Biochemist: A leucine sits among serines and arginines on a helix of our target, a DUF305 domain-containing protein from Intrasporangiaceae.

The target reads: MGALVCLVLSGCVVPARDGAAYQEDASQSLQSATSAVRSAELALQSWLDGRMPGTSADVVVTDAEGALGPIDVAFGGVDPPSRDSDKVRSDVVGLLGDAEDALAQSRIAVRRDDPEGVRAALDALDKAAADLEATTATLR

The starting minibinder reads: MSEKIKTIIDNLYLFQKYNRKFYITMNVLLSDPELFKELIEAAKKMPEEEREKLLEVFKKGLEESGGNERLKKLYEELIKALS

A model of the two together, with the target as the first chain:
């Protein structure tokens, strides 16, 4: 039984080694979430412009939403190594939740074939992405 | 270069850095032929150095696309267009 087996079976929370490692975990999570959100934006815009069928937009948004869950679980499961990292954790977890909400809104609007709902979802996605990017920028 | 294309390129470089779910962005390109065409036109105008970086991303994506034939074909078209 090697370390690989322990990691798979445990699935448990592992604290980050230090504050710099934790900030890198946060940055990676935020950037991955941003990518998913921005891809969903492209699909919604393509749908609104008549360049993409609703079934394709649904796939993109649903896959983006599905990508956020594992990111949220993985980052949320890493304990901050010190009090200095507590705000980073709180901010990132909140932003991942906001992104998930905007993606769910997008999925619902696309499935309803609702252009006004899609425009509102696009605004929510843009705000979520901007907030993710702004926080990423603070984690030099 | 349009904001849409900038977003796509930024996502592709992010995927190279973290090896994450860039298939989502590729699904947009599979589903929007005009956006695919815009990406190719923009990439051809890039400095050669930047175009070569993008080409490496596409080659890695092709290697990692598994059994997804539509995705493989998309990467092959991108590589051919920029080679």
């Amino acid at each position: 039984m090697g370390a690989l087996v322990c990691l798979v079976l445990s699935g448990c929370v592992v604290p980050a080694r230090d504050g710099a490692a934790y900030q890198e975990d946060a940055s990676q999570s935020l950037q991955s979430a941003t990518s998913a959100v921005r891809s969903a934006e492209l699909a919604l815009q393509s749908w609104l412009d008549g360049r993409m069928p609703g079934t394709s937009a649904d796939v993109v948004v649903t896959d983006a939403e599905g990508a956020l869950g594992p990111i949220d679980v993985a980052f949320g499961g890493v304990d901050p190594p010190s009090r200095d990292s507590d705000k980073v954790r709180s901010d990132v977890v909140g932003l991942l939740g906001d992104a998930e909400d905007a993606l769910a809104q997008s999925r619902i609007a696309v499935r309803r074939d609702d252009p006004e709902g899609v425009r509102a979802a696009l605004d929510a996605l843009d705000k979520a992405a901007a907030d993710l990017e702004a926080t990423t920028a603070t984690l030099r | 270069m349009s904001e849409k294309i900038k977003t796509i390129i930024d996502n592709l470089y992010l995927f190279q850095k973290y090896n994450r779910k860039f298939y989502i962005t590729m699904n947009v390109l599979l589903s929007d032929p005009e956006l695919f065409k815009e990406l190719i036109e923009a990439a051809k105008k890039m400095p050669e150095e930047e175009r070569e970086k993008l080409l490496e991303v596409f080659k890695k994506g092709l290697e990692e696309s598994g059994g997804n034939e539509r995705l493989k074909k998309l990467y092959e078209e991108l590589i051919k267009a920029l080679s």

Structural biologist: That is target Leu42, which meets the binder's first two helices. All structures and binding effects here are computed, not measured.

Biochemist: Is the binder mutant Asn11Asp + Lys21Ala likely to harm binding?

Structural biologist: Yes, the predicted harm is large. Asn11 touches target Ser35 and hydrogen-bonds to target Ser39, while Lys21 has no regular partner. The mutant cannot be placed reliably, perhaps because a charge is costly to bury there.

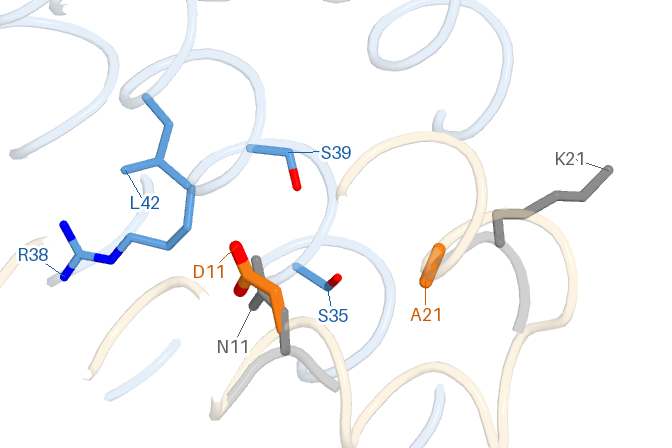
Asn11Asp + Lys21Ala is overlaid on the earlier pose, with old side chains gray, new ones orange, and target Ser35 and Ser39 blue. In every panel, a dashed line is a polar contact in that particular model; only those that persist from model to model count as bonds in the text.

Biochemist: Is Asp10Glu + Asn11Asp + Leu55Ala a help, a hindrance or neither?

Structural biologist: A major predicted hindrance, again without a dependable pose. Of the three original residues, only Asn11 steadily touches the target, so suspicion falls on Asn11Asp.

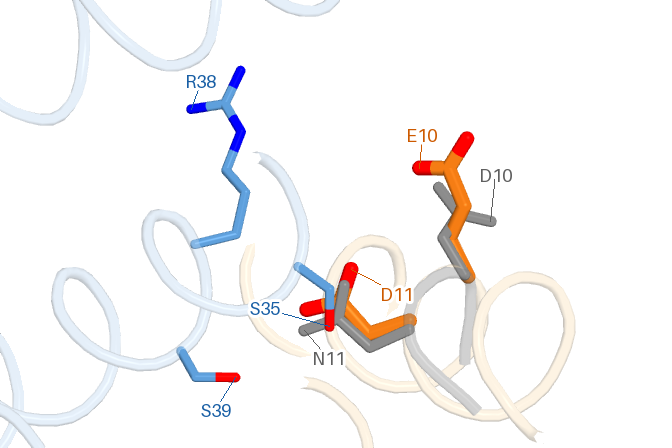
Asp10Glu + Asn11Asp is overlaid on the earlier pose beside target Ser35, Arg38 and Ser39.

Biochemist: Does Lys4Gln + Ile24Arg improve binding?

Structural biologist: No, predicted binding is much worse. Gln4 keeps the contact with target Leu42. Ile24 rests against target Ser39, Asp63 and Ala64. Arginine adds a salt bridge to that aspartate, but binder Arg20 stops packing against target Gln28.

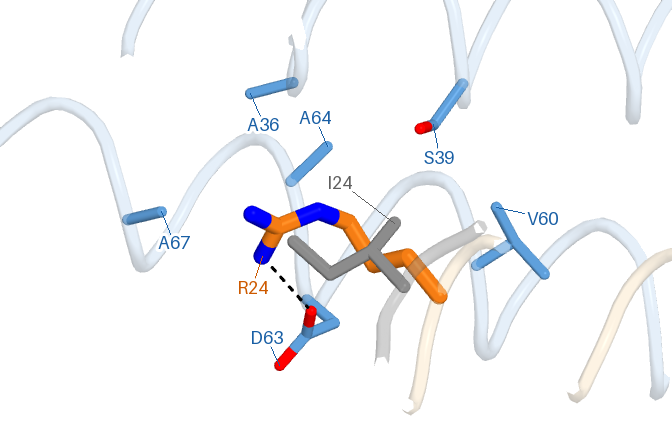
Ile24Arg is shown with target Ser39, Asp63 and Ala64.

Biochemist: Where does Lys4Arg + Phe15Ile + Tyr18Phe land against the baseline, our best so far?

Structural biologist: Below it, in the predictions. Arg4 gains a hydrogen bond to target Ser46 but keeps a positive charge near target Arg51. Phe18 lacks tyrosine's hydroxyl and loses the hydrogen bond to target Gln31, a possible cost. Position 15 stays uninvolved.

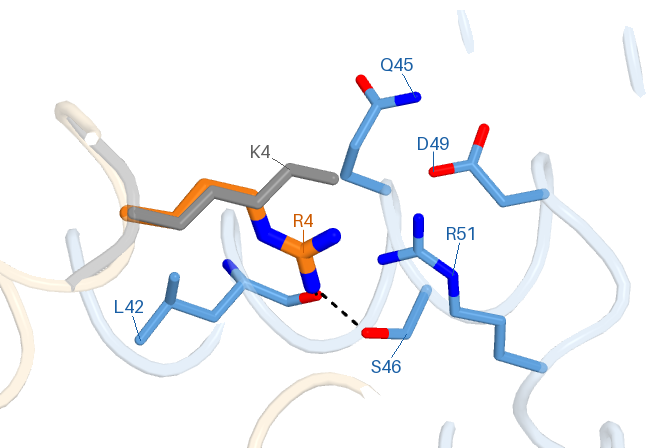
Lys4Arg is shown with target Leu42, Ser46 and Arg51.

Biochemist: Is Asn11Phe + Tyr18Leu likely to be harmful?

Structural biologist: Yes, likely very harmful. No convincing complex emerges. Neither new side chain can supply the original hydrogen bonds to target Ser39 and Gln31, which may be why.

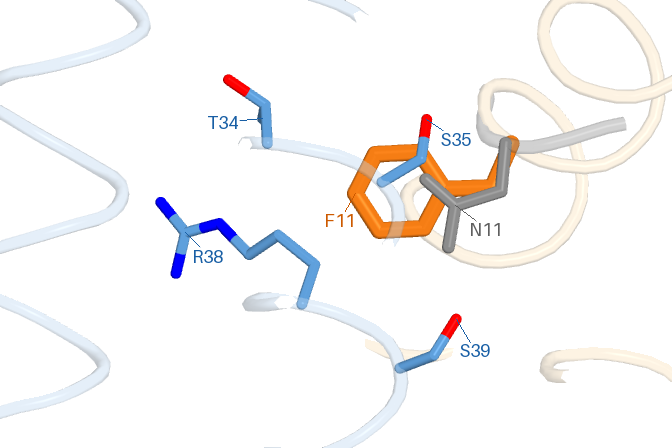
Asn11Phe is shown with target Ser35, Arg38 and Ser39.

Biochemist: What is your verdict on Lys21Ala + Ser31Phe + Phe36Lys?

Structural biologist: A predicted help, so all three enter the baseline. Ser31 touches target Met52 and hydrogen-bonds to target Ser56. Phenylalanine gives up that bond but covers both residues, plus target Val59 and Val60. Burying this largely hydrophobic patch plausibly helps, though the effect isn't isolated. Ala21 only grazes target Ser35, and position 36 has no steady partner.

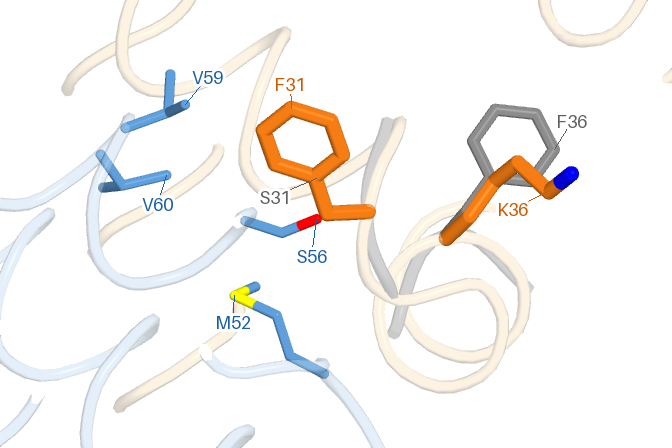
Ser31Phe + Phe36Lys is shown with target Met52, Ser56, Val59 and Val60.

Biochemist: Does Lys4Gln + Ile24Arg improve this baseline?

Structural biologist: No, it is predicted to be roughly neutral. Gln4 stays on target Leu42, and Arg24 bonds to target Ser39 and Asp63, while binder Arg20 loses target Gly66. The baseline stands, but the pair's effect evidently depends on its background.

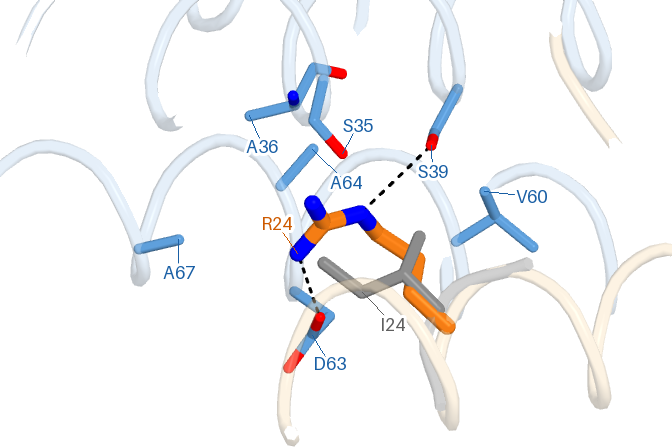
Ile24Arg is shown with target Ser39, Val60 and Asp63.

Biochemist: Where does Tyr18Phe + Ile24Phe + Phe31Lys land?

Structural biologist: Far below the baseline, with no trustworthy predicted pose. Lys31 puts a charge where the ring covers the target's hydrophobic patch, and Phe24 may crowd target Asp63. Losing the Tyr18 hydroxyl could also contribute.

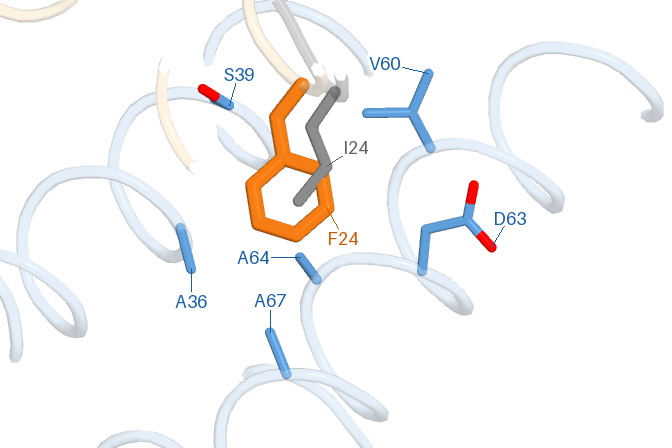
Ile24Phe is shown with target Ser39, Asp63 and Ala64.

Biochemist: Is Lys4Gln + Ser65Ala likely to hurt?

Structural biologist: No, it is likely beneficial, and both mutations carry forward. Gln4 still lies against target Leu42 but removes a positive charge near target Arg51, presumably easing repulsion. Ala65 makes no steady target contact, though it could act through the fold.

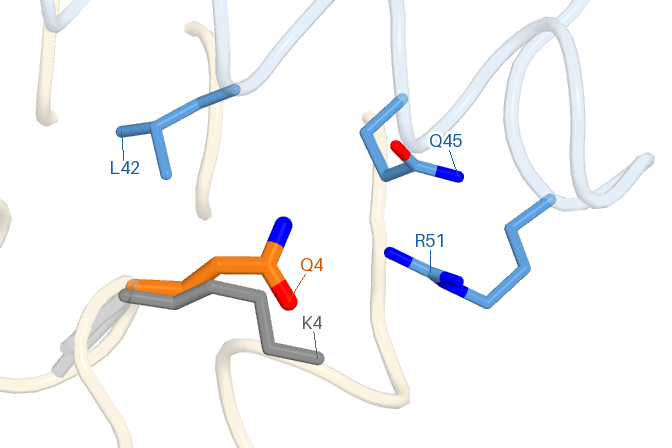
Lys4Gln is shown with target Leu42, Gln45 and Arg51.

Biochemist: Does Asn11Asp + Ile24Arg + Ser83Gln help or hinder?

Structural biologist: It is predicted to hinder greatly. Position 11 loses hydrogen bonds to target Ser35 and Ser39. Arg24 pairs with target Asp63, but binder Arg20 again loses target Gly66. Position 83 stays outside the interface.

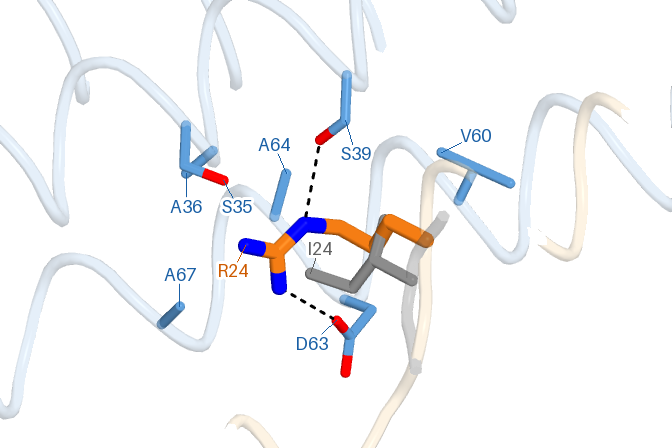
Ile24Arg is shown with target Ala36, Ser39 and Asp63.

Biochemist: Does Glu3Lys + Ile24Arg improve binding?

Structural biologist: No, modelled binding is far worse. Lys3 forms a salt bridge with target Asp126 but approaches the target's positive Arg38. Arg24 bridges to target Asp63, while binder Arg20 and Phe31 lose target Gly66 and Val59, respectively. New salt bridges apparently need not repay the disruption around them.

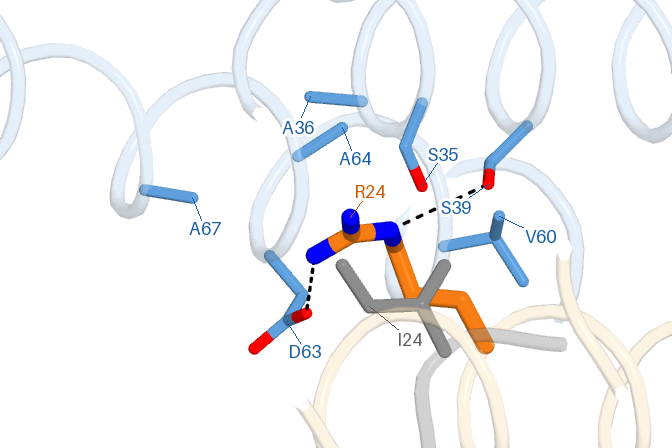
Ile24Arg is shown with target Val60, Asp63 and Ala64.

Biochemist: How does Asn11Asp + Leu74Val compare with the baseline?

Structural biologist: It is predicted to fall far below. Asp11 keeps the hydrogen bond to target Ser35 but loses the one to target Ser39, and position 74 has no regular partner. Every mutant carrying Asp11 so far fares badly, suggesting the neutral amide suits this spot better.

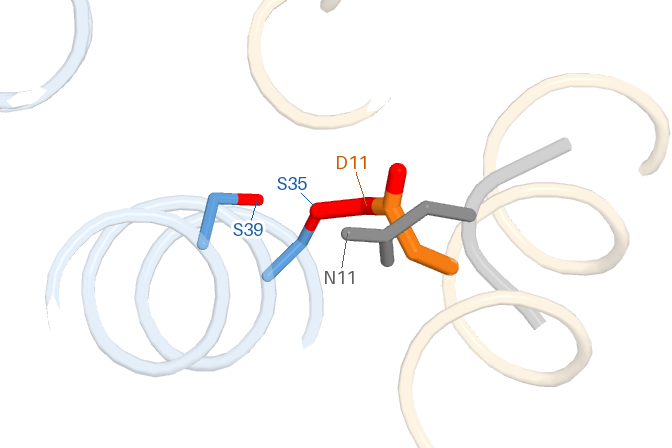
Asn11Asp is shown with target Ser35 and Ser39.

Biochemist: Is Arg20His + Phe31Ser + Leu35Asp likely to do harm?

Structural biologist: Yes, severe harm is expected, and the pose is uncertain. Histidine probably cannot reproduce Arg20's bonds to target Asp63 and Gly66, serine removes the ring from the hydrophobic patch, and Asp35 adds charge at the interface's edge.

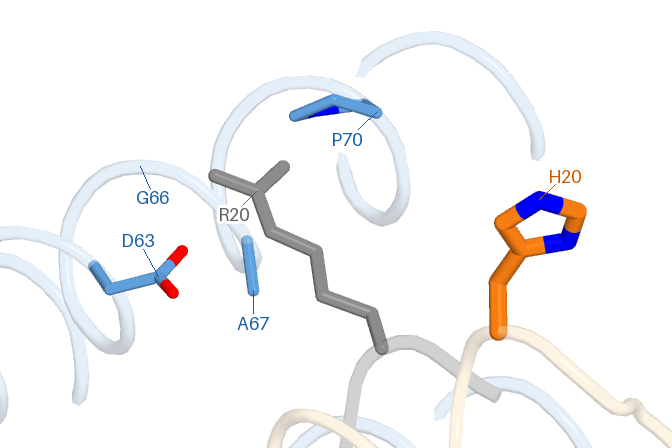
Arg20His is overlaid on the earlier pose beside target Asp63, Gly66 and Ala67.

Biochemist: What is your verdict on Leu14Arg + Leu35Val?

Structural biologist: A large predicted hindrance, with no settled binding mode. Both leucines only brush the target, so their contacts don't explain it.

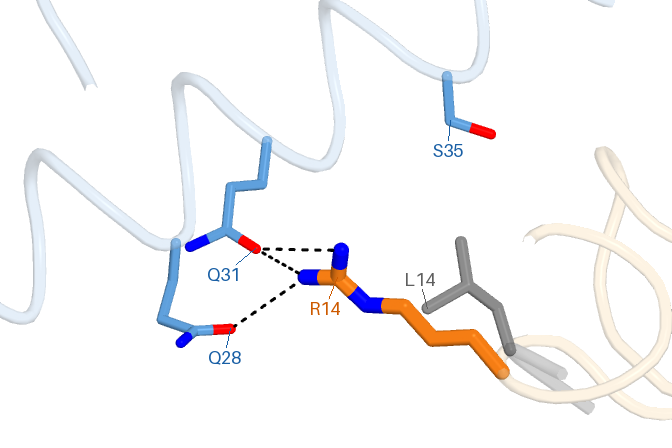
Leu14Arg is shown with target Gln28, Gln31 and Ser35.

Biochemist: Does Leu14Phe + Glu34Val improve binding?

Structural biologist: No, computed binding is much worse. Phe14 reaches target Gln31, while binder Tyr18 leaves target Ser32. Val34 still touches target Arg51 but offers no complementary charge. Either mutation could be responsible.

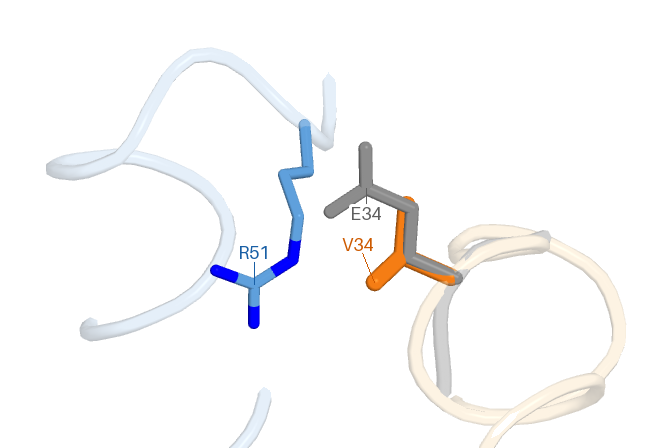
Glu34Val is shown with target Arg51.

Biochemist: Where does Gln4Glu + Glu52Arg land?

Structural biologist: Below the baseline, by prediction. Glu4 keeps target Leu42 and gains a salt bridge to target Arg51, while position 52 remains out of steady contact. These contacts leave the decline unexplained.

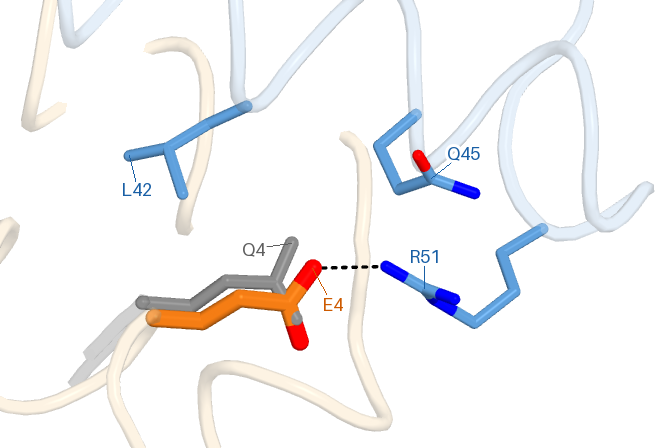
Gln4Glu is shown with target Leu42 and Arg51.

Biochemist: Is Thr25Leu + Asn27Lys likely to be harmful?

Structural biologist: No, likely beneficial, and both join the baseline. Asn27 merely skims target Val59 and Val60, whereas Lys27 forms a salt bridge with target Asp63. Leu25 keeps threonine's light touch on target Ser39 and adds one on target Leu42. Binder Gln4 gains hydrogen bonds as Asn11 and Arg20 lose some, so the benefit may be distributed.

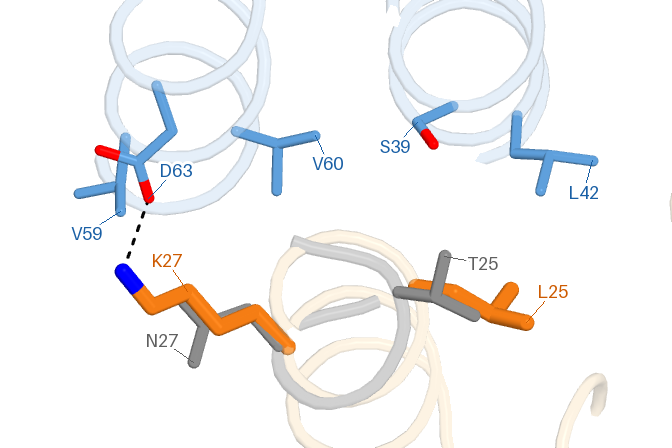
Thr25Leu + Asn27Lys is shown with target Ser39, Leu42 and Asp63.

Biochemist: Is Thr7Ile + Ile8Ala a help, a hindrance or neither?

Structural biologist: A predicted hindrance. Both positions still meet target Leu42, and Ile7 retains target Arg38, but alanine probably buries less surface. Binder Tyr18 also loses its hydrogen bonds to target Gln28.

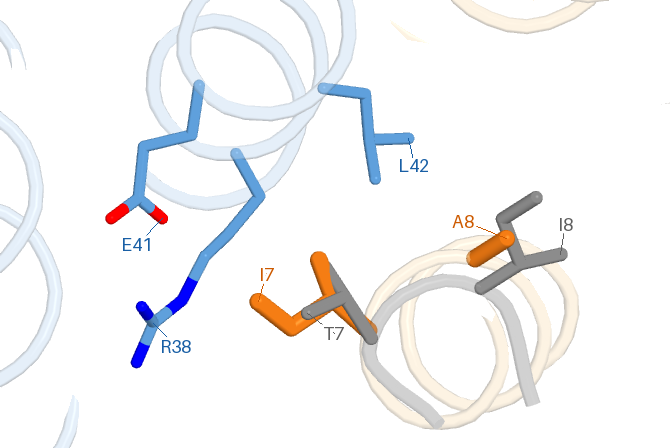
Thr7Ile + Ile8Ala is shown with target Arg38, Glu41 and Leu42.

Biochemist: Which design comes out best?

Structural biologist: Lys4Gln + Lys21Ala + Thr25Leu + Asn27Lys + Ser31Phe + Phe36Lys + Ser65Ala, which has a confidently modelled interface and is predicted to be far better than the start.

It reads: MSEQIKTIIDNLYLFQKYNRAFYILMKVLLFDPELKKELIEAAKKMPEEEREKLLEVFKKGLEEAGGNERLKKLYEELIKALS

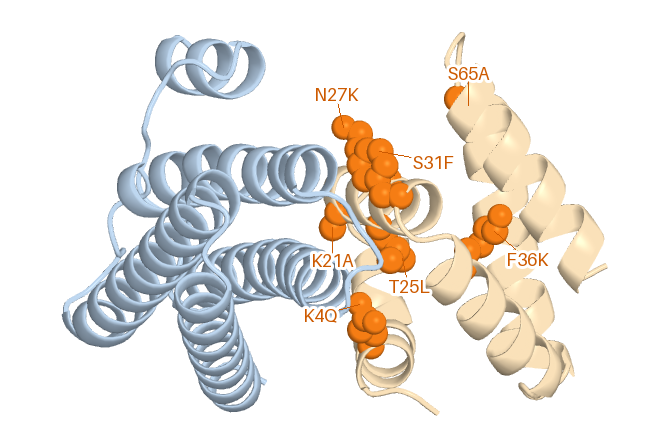
The final complex shows the target in pale blue and the binder in pale orange, with mutated side chains as orange spheres.

Biochemist: So what does this target want from a binder?

Structural biologist: The predictions favor covering two hydrophobic spots, though grouped mutations make each preference an inference. Binder Phe31 spreads over target Met52, Val59 and Val60, while binder Thr7, Ile8 and Val28 surround target Leu42.

They also favor well-placed polar groups: neutral Gln4 and acidic Asp32 and Glu34 near target Arg51, Lys27 opposite target Asp63, Arg20 reaching the backbone of target Gly66, and Tyr18 bonding to target Gln28.

On the binder, they favor keeping Asn11, Leu14 and Ile24, and avoiding aspartate or a ring at 11, arginine or a ring at 14 and 24, positive charge at 4, and small polar or charged side chains at 31.